# Fitting a helical minibinder to a DUF86 protein

This site posed a problem of mixed chemistry. Its largely helical surface set a greasy stretch of valine, leucine, isoleucine and alanine among charged and polar side chains, so a binder had to cover the former without stranding the latter. The target was a DUF86 domain-containing protein from Ideonella sp., and the binder was a 76-residue design with three helices. All structures and outcomes described here were predicted by a model, and none was measured experimentally.

Target sequence: MSYQPRLLDYLEHMEEGLEVATQALADVEENVFVNEHASVRLIAFGVRAAILQIGEAAISIHKRYRAFEDAHPEVEWAKIGDMRNFLAHEYFAVDYQLIWDAVKHFMPILQAQLPALRSHAEKLEPPSSQPAYRPKP

Starting binder: STRDYDLSWLSLETLGKLARIALRQWDRAIRLYEEKARGAGVSDEAVERVAAQMRESRERLREQFDAAADELLARQ

Predicted structure:
């Protein structure tokens, strides 16, 4: 591919989703989130959407940046994509326990991995003189 | 037995970010549905009927986020 890569955009989407989901549940107790659904339903919808955004980015990296994915086997790319596919399939239903586990037990690991991914992706960016892709006006 | 959950532990900034991501995911789901359904030969009328229902659900969600934001702002 000689076209300008969009790898950093996918990583930024992952970082955004991780930040928002972590912040949204930072002060929520597990018992409240998992069992008091009416009280947390709106937040759960938002956090579910953050997980979907992260998963879509991971799936896109798998499809379009396979060498980058292969360079980072420490990241559970397939699990991220599978989690997104499961949640997207049940998009009117909220699986509160799955969302909780993703945010509290999985996302901290991925957050810790992202700086190395971003550093690598920044080395792969085209020279600053290369114009960004844009459609015709 | 349960208290009203007033979202006071959630900042207005975080609520806004959640709303933006949630609505973006709905917009993507609608686009994906429209593209896949048209590619499979579903009539324009049938595609629009389903897409309109999806847009209604998206609008309902936006209204819920707006109401939550109003509650946070009204907290004195």

Each trial mutated the incumbent, the best binder so far, and was judged against it.

## Trial 1

Aspartate went in place of the binder's Arg28, which had formed a salt bridge with target Glu56, and glutamine in place of Ser57, which had no steady contact. The pair was predicted to impair binding and was dropped. Asp28 put a negative charge near Glu56, while Gln57 only grazed target Phe92. Turning attraction into repulsion was the likeliest cause, although the mutations were not separated.

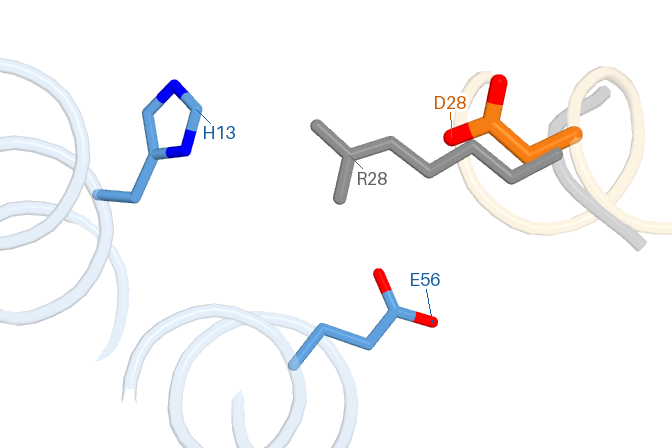
Aspartate in place of Arg28 near target His13 and Glu56, with the old side chain gray, the new one orange and target residues blue. Here and below, any dashes link polar atoms that lie close in one sampled model; the discussion ignores those that don't recur across predictions.

## Trial 2

The binder received glutamate in place of Asp6, leucine in place of Ile21 and tyrosine in place of Phe65. Asp6 had no steady partner, Ile21 had lain against target Glu16, Val20, Ala49, Ala50 and Gln53, and Phe65 against target Leu42. The modelled interaction got stronger, and this became the incumbent.

Tyr65 kept the Leu42 contact and added hydrogen bonds to the target backbone at Leu42 and Gly46. Leu21 retained Glu16, Val20 and Ala50, and Glu6 found no steady partner. The new hydroxyl offered a plausible explanation, but the credit belonged to the three together.

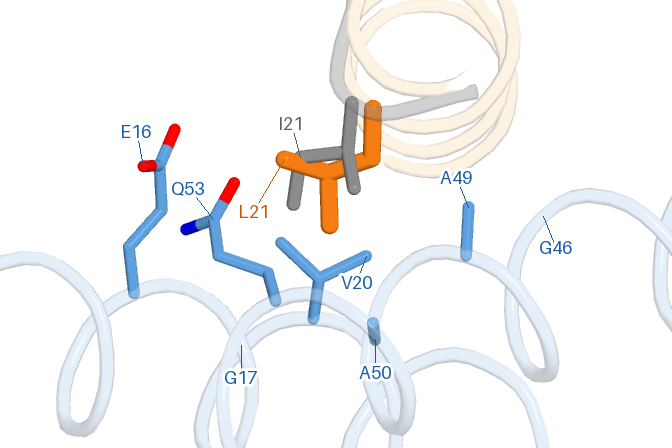
Leucine in place of Ile21 among target Glu16, Val20, Ala49, Ala50 and Gln53.

## Trial 3

Methionine was tried in place of Lys17, which had paired with target Glu19, hydrogen-bonded to Gln23 and rested on Val20. This was predicted to impair binding, so lysine stayed. Met17 preserved only the Val20 contact, suggesting that a flexible, greasy chain could not make up for the charged tip.

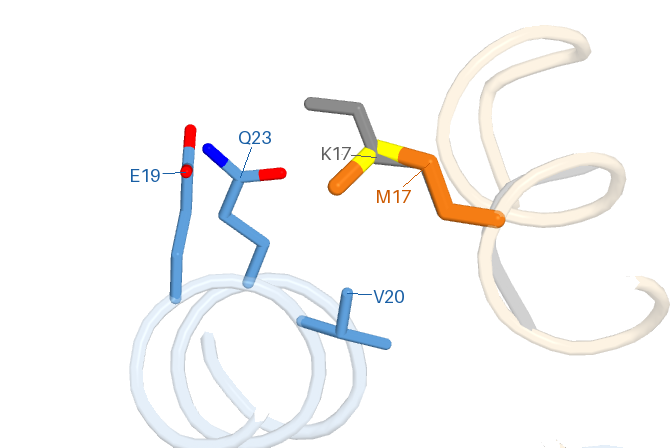
Methionine in place of Lys17 beside target Glu19, Val20 and Gln23.

## Trial 4

Tyrosine was put in place of Gln25, which had touched target Ala49 and Leu52 and hydrogen-bonded to Glu56. The modelled interaction weakened, and the incumbent stood. The ring met target Leu52 and Tyr91 but gave up Ala49 and the hydrogen bond, while the binder's Leu21 lost target Glu16. A slim polar side chain apparently fitted better.

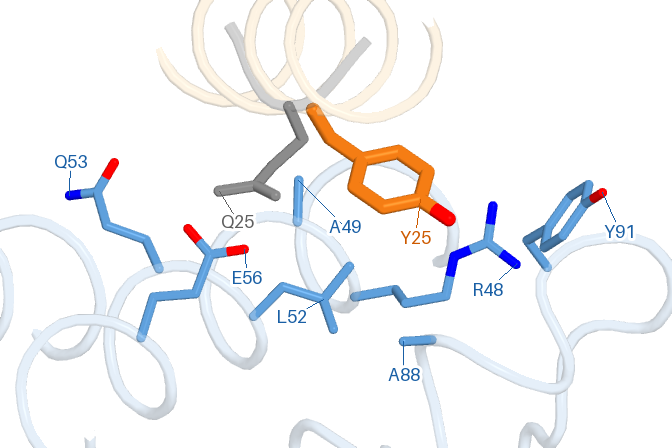
Tyrosine in place of Gln25 near target Ala49, Leu52, Glu56 and Tyr91.

## Trial 5

This trial combined isoleucine in place of Leu21, glutamate in place of Arg28 and phenylalanine in place of Tyr65. The old residues had supplied, respectively, packing around target Val20, the Glu56 salt bridge and two hydrogen bonds to the target backbone. The set was predicted to impair binding severely and was discarded.

Ile21 kept the packing and added target Ala49, but Glu28 had no steady contact and Phe65 merely leaned on target Leu42. Losing two polar anchors at once probably explained the drop.

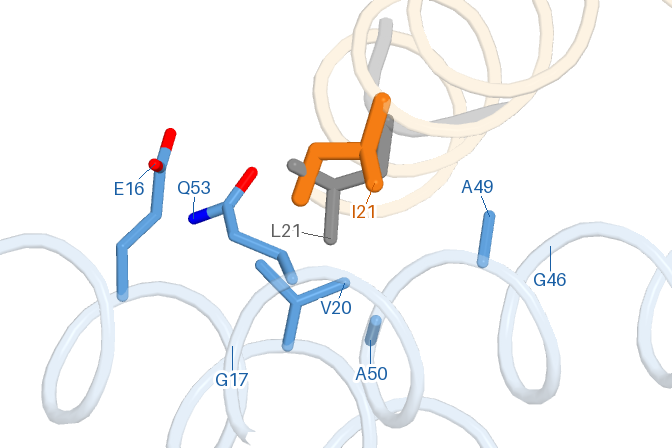
Isoleucine in place of Leu21 among target Glu16, Val20, Ala49 and Ala50.

## Trial 6

Valine went in place of Leu10, a loop residue resting on target Ile43, and glutamate in place of Gln64, which had brushed target Leu42. Together they were predicted to improve binding, and both were carried forward. Val10 touched target Ala24 as well as Ile43, while Glu64 lay against Leu42 and formed a salt bridge with Arg41. Either the closer fit or the new charge pair may have outweighed the loss, in this model, of Lys17's bridge to target Glu19.

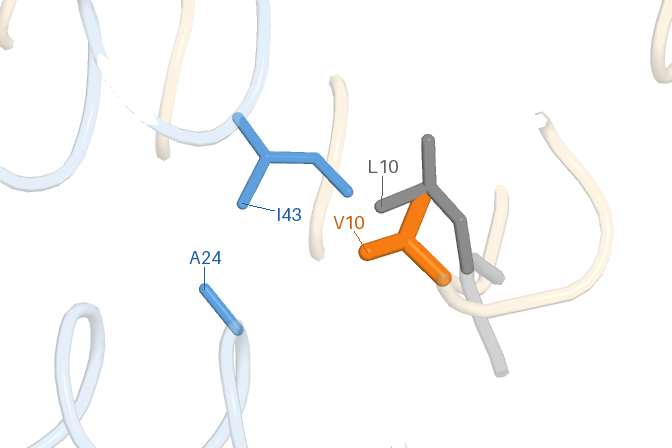
Valine in place of Leu10 beside target Ala24 and Ile43.

## Trial 7

The mutations were aspartate in place of Glu6, valine in place of Leu18 and asparagine in place of Leu61. Glu6 now had a backbone hydrogen bond with target Ser39, Leu18 spanned target Val20, Ala24, Ile43, Gly46 and Val47, and Leu61 touched target Phe45. The modelled interaction became much weaker, and none was kept.

Val18 reached only Val20, apparently too short to fill the hydrophobic patch. Asp6 kept the backbone bond, and Asn61 hydrogen-bonded to target Arg41 while still touching Phe45. The lost packing was the most visible damage, though all three may have contributed.

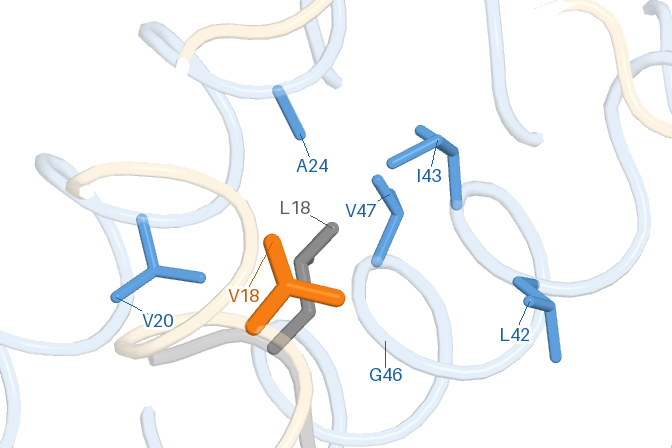
Valine in place of Leu18 facing target Val20, Ala24, Ile43, Gly46 and Val47.

## Trial 8

Leucine was introduced in place of Tyr5, then lying on target Ser39 and Leu42, and lysine in place of Arg28, the partner of target Glu56. Predicted binding was essentially unchanged, and the incumbent remained. Leu5 kept Ser39, Lys28 kept the salt bridge, and the binder's Glu6 gained contacts with target Val40 and Leu42. Either positive side chain seemed able to serve Glu56.

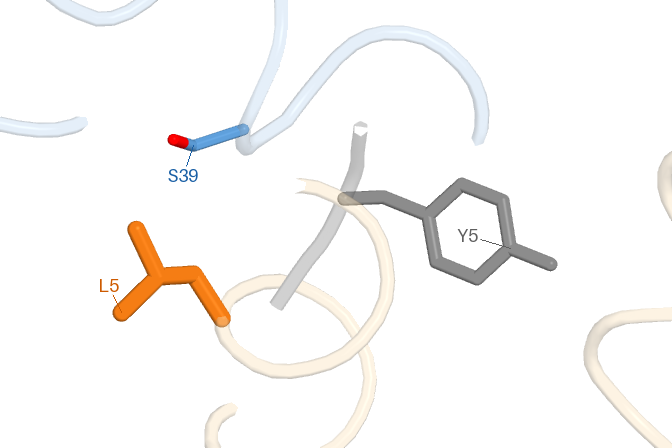
Leucine in place of Tyr5 near target Ser39, with the old binder laid onto the new pose.

## Trial 9

Valine went in place of Trp9, whose ring had covered target Val28, Val32 and Val40. The mutation was predicted to improve binding and gave a new incumbent. Val9 sat against target Asp27 and Val28, while the binder's Tyr5 left Leu42, took over Val32 and Val40, and hydrogen-bonded to the backbone of target Glu29. Removing bulk seemed to let a neighbour settle into a better position.

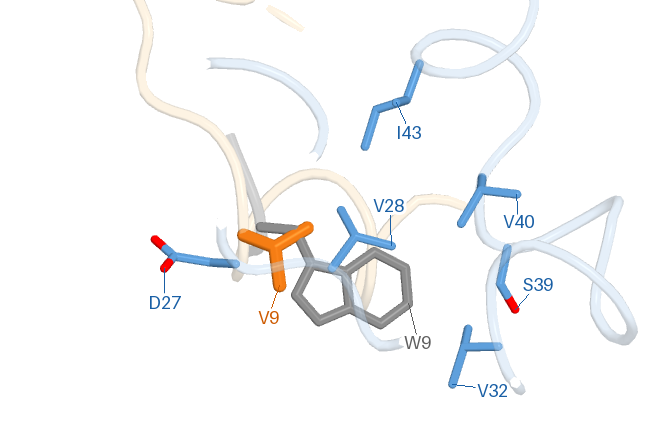
Valine in place of Trp9 near target Asp27, Val28, Val32 and Val40.

## Trial 10

Aspartate was tried alone in place of Glu6. In this incumbent, the glutamate lay along target Ser39 through Ile43 and hydrogen-bonded to the backbone of Arg41, Leu42 and Ile43. The modelled interaction got far weaker, so glutamate stayed.

Asp6 made just a backbone-to-backbone bond with Ser39, and the binder's Tyr5 lost target Glu29 and Val40. Glutamate had probably been capping the exposed amides near the start of a target helix, which the same charge on a chain one carbon shorter could not reach.

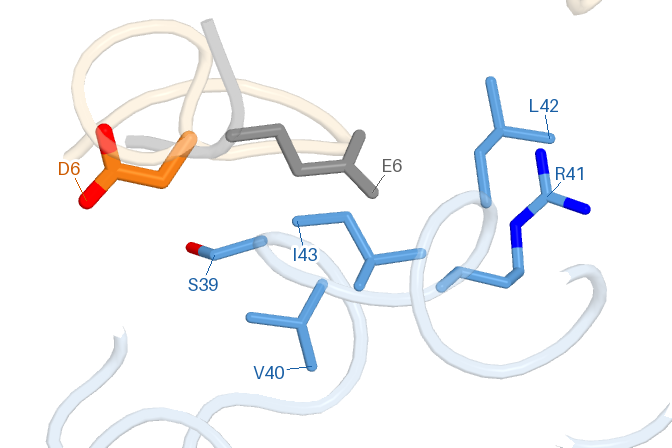
Aspartate in place of Glu6 alongside target Ser39 through Ile43.

## Trial 11

The binder took alanine in place of Val10 and lysine in place of both Arg20 and Arg31. These had, respectively, rested on target Ile43, paired with Glu16, and skimmed Lys136 and Pro137. The modelled interaction hardly changed, and the mutations were not adopted. Lys20 preserved the salt bridge, Ala10 only grazed Ile43, and Lys31 had no steady partner. The contacts given up were presumably minor.

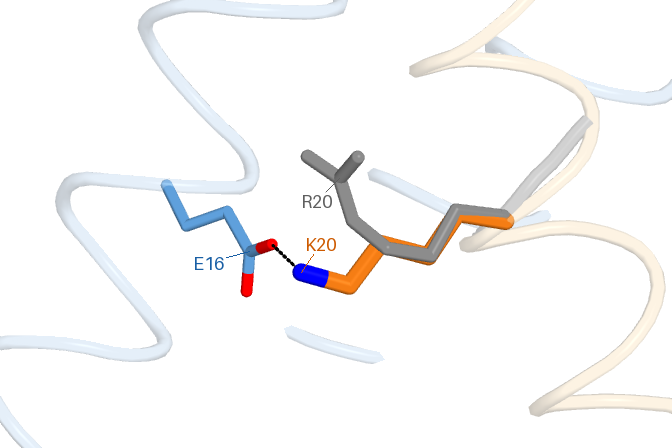
Lysine in place of Arg20 beside target Glu16.

## Trial 12

Histidine went in place of Glu6, valine in place of Lys17 and isoleucine in place of Tyr65. Glu6 and Tyr65 had both bonded to the target backbone around Leu42, and Lys17 had engaged target Glu19, Val20 and Gln23. The combination was predicted to impair binding heavily and was rejected. The model could not place this binder reliably, so no new contacts could be read. Removing three polar anchors together was a plausible cause.

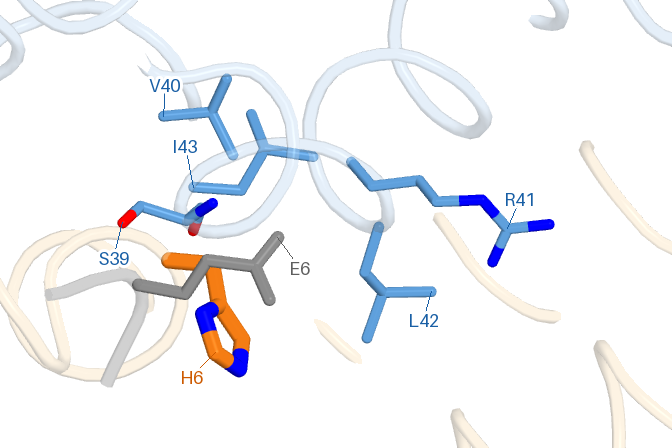
Histidine in place of Glu6, shown with target Ser39 through Ile43.

## Trial 13

Arginine was put in place of Lys17, the partner of target Glu19, Val20 and Gln23. Predicted binding stayed about level, and lysine was retained. Arg17 reproduced all three contacts, although the binder's Arg20 lost its bridge to target Glu16. Taken with the methionine result, this suggested that the position needed a long, positive side chain.

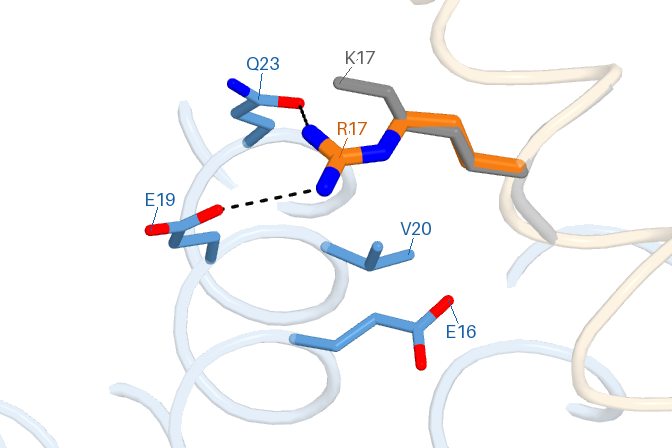
Arginine in place of Lys17 near target Glu16, Glu19, Val20 and Gln23.

## Trial 14

Phenylalanine went in place of Val9, which had touched target Asp27 and Val28, and arginine in place of Glu64, which had paired with target Arg41. The modelled interaction weakened sharply, and both were dropped.

Phe9 covered target Val28, Val32, Val40 and Ile43, but the binder's Tyr5 lost Glu29, Val32 and Val40. Arg64 brought a positive charge close to Arg41. Crowding like that suspected with tryptophan, charge repulsion, or both could have been responsible.

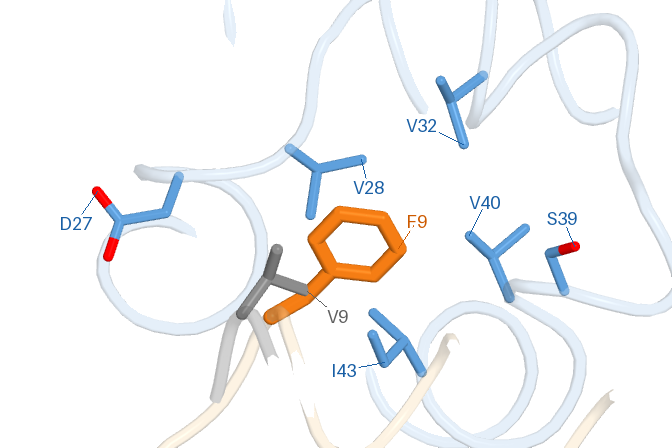
Phenylalanine in place of Val9 near target Asp27, Val28, Val32, Val40 and Ile43.

## Trial 15

Asparagine was tested in place of Glu6, with its hydrogen bonds to the backbone of target Arg41 through Ile43. This was predicted to impair binding greatly, and the incumbent held. Asn6 contacted only target Ser39, and Tyr5 again lost target Glu29 and Val40. Since charged aspartate had fared similarly, the shared lack of reach was the simplest explanation.

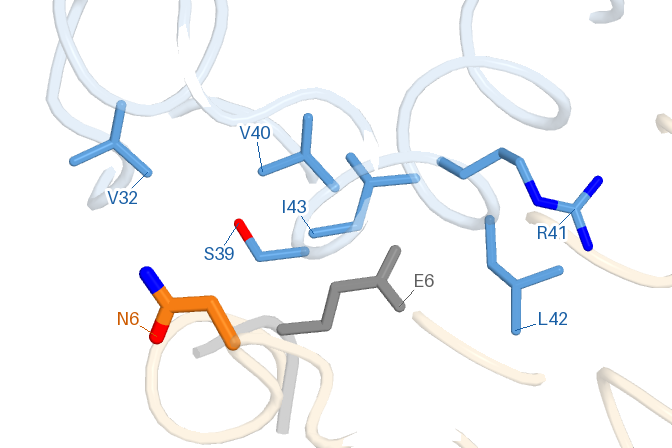
Asparagine in place of Glu6 near target Val32 and Ser39 through Ile43.

## Trial 16

Leucine in place of Tyr5 was combined with tyrosine in place of Gln25. Tyr5 had bonded to the backbone of target Glu29 and touched Val32, Ser39 and Val40, while Gln25 had engaged target Ala49, Leu52 and Glu56. The modelled interaction was much weaker, and the pair was set aside.

Leu5 kept only Val32 and Ser39, and Tyr25 again traded Ala49 and Glu56 for target Tyr91. Tyr25 had already been unfavourable alone. Leu5, tolerated in trial 8, may have cost more now that Tyr5 had a hydrogen bond to lose.

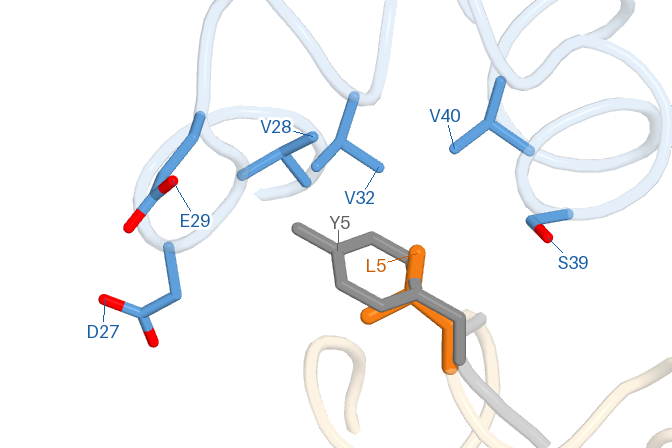
Leucine in place of Tyr5 near target Glu29, Val32, Ser39 and Val40.

## Trial 17

Glutamate went in place of Tyr5 and asparagine in place of Glu6, neighbours that had together gripped target Glu29, Val32 and Ser39 through Ile43. They were predicted to impair binding markedly and were not kept. Glu5 had no steady contact, and Asn6 only brushed Ser39, Val40 and Ile43. Asparagine alone had already been very costly, so the share due to Glu5 remained uncertain.

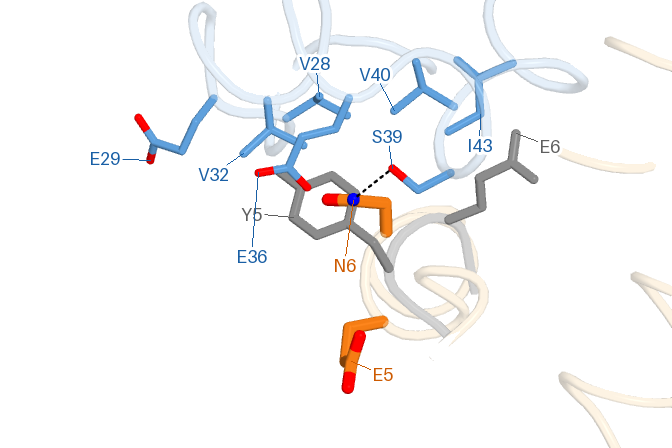
Glutamate in place of Tyr5 and asparagine in place of Glu6 near target Glu29, Val32, Ser39, Val40 and Ile43.

## The final design

The incumbent from trial 9 was the best overall, carrying Glu6, Val9, Val10, Leu21, Glu64 and Tyr65 as its mutations. Its interface was modelled with confidence, and it was predicted to bind far more strongly than the starting design.

Final binder: STRDYELSVVSLETLGKLARLALRQWDRAIRLYEEKARGAGVSDEAVERVAAQMRESRERLREEYDAAADELLARQ

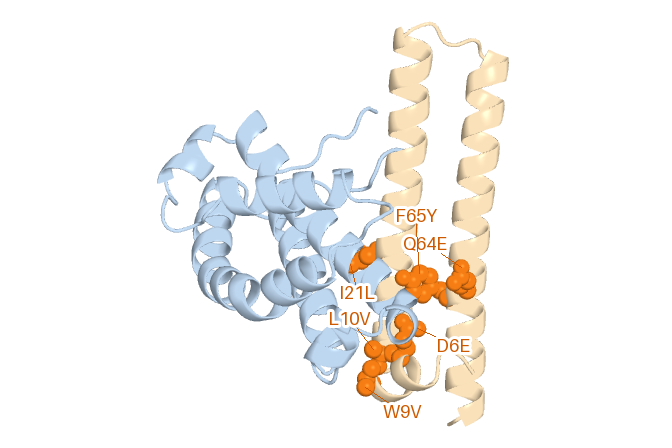
The final complex, with the target pale blue, the binder pale orange and side chains that differ from the start as orange spheres.

## What this target wants

The predictions favoured a hydrophobic centre held by well-placed polar groups. The clearest preference was for glutamate at binder position 6, long enough to reach the backbone of target Arg41 through Ile43. Nearby, a small valine at 9 left room for Tyr5 to engage target Glu29, Val32 and Val40. The binder's Leu18 and Leu21 covered the patch around target Val20, and Tyr65 bonded to the backbone of target Leu42 and Gly46, though these three were only changed alongside other mutations.

Around that centre, the models favoured lysine or arginine at binder positions 17, 20 and 28, facing target Glu19, Glu16 and Glu56. Glutamine suited position 25, and glutamate at 64 complemented target Arg41. The predictions argued against shorter side chains at 6, methionine at 17, tyrosine at 25 and bulky rings at 9. On the evidence of combined mutations, they also disfavoured a shorter residue at 18, an acid at 28 and a base at 64.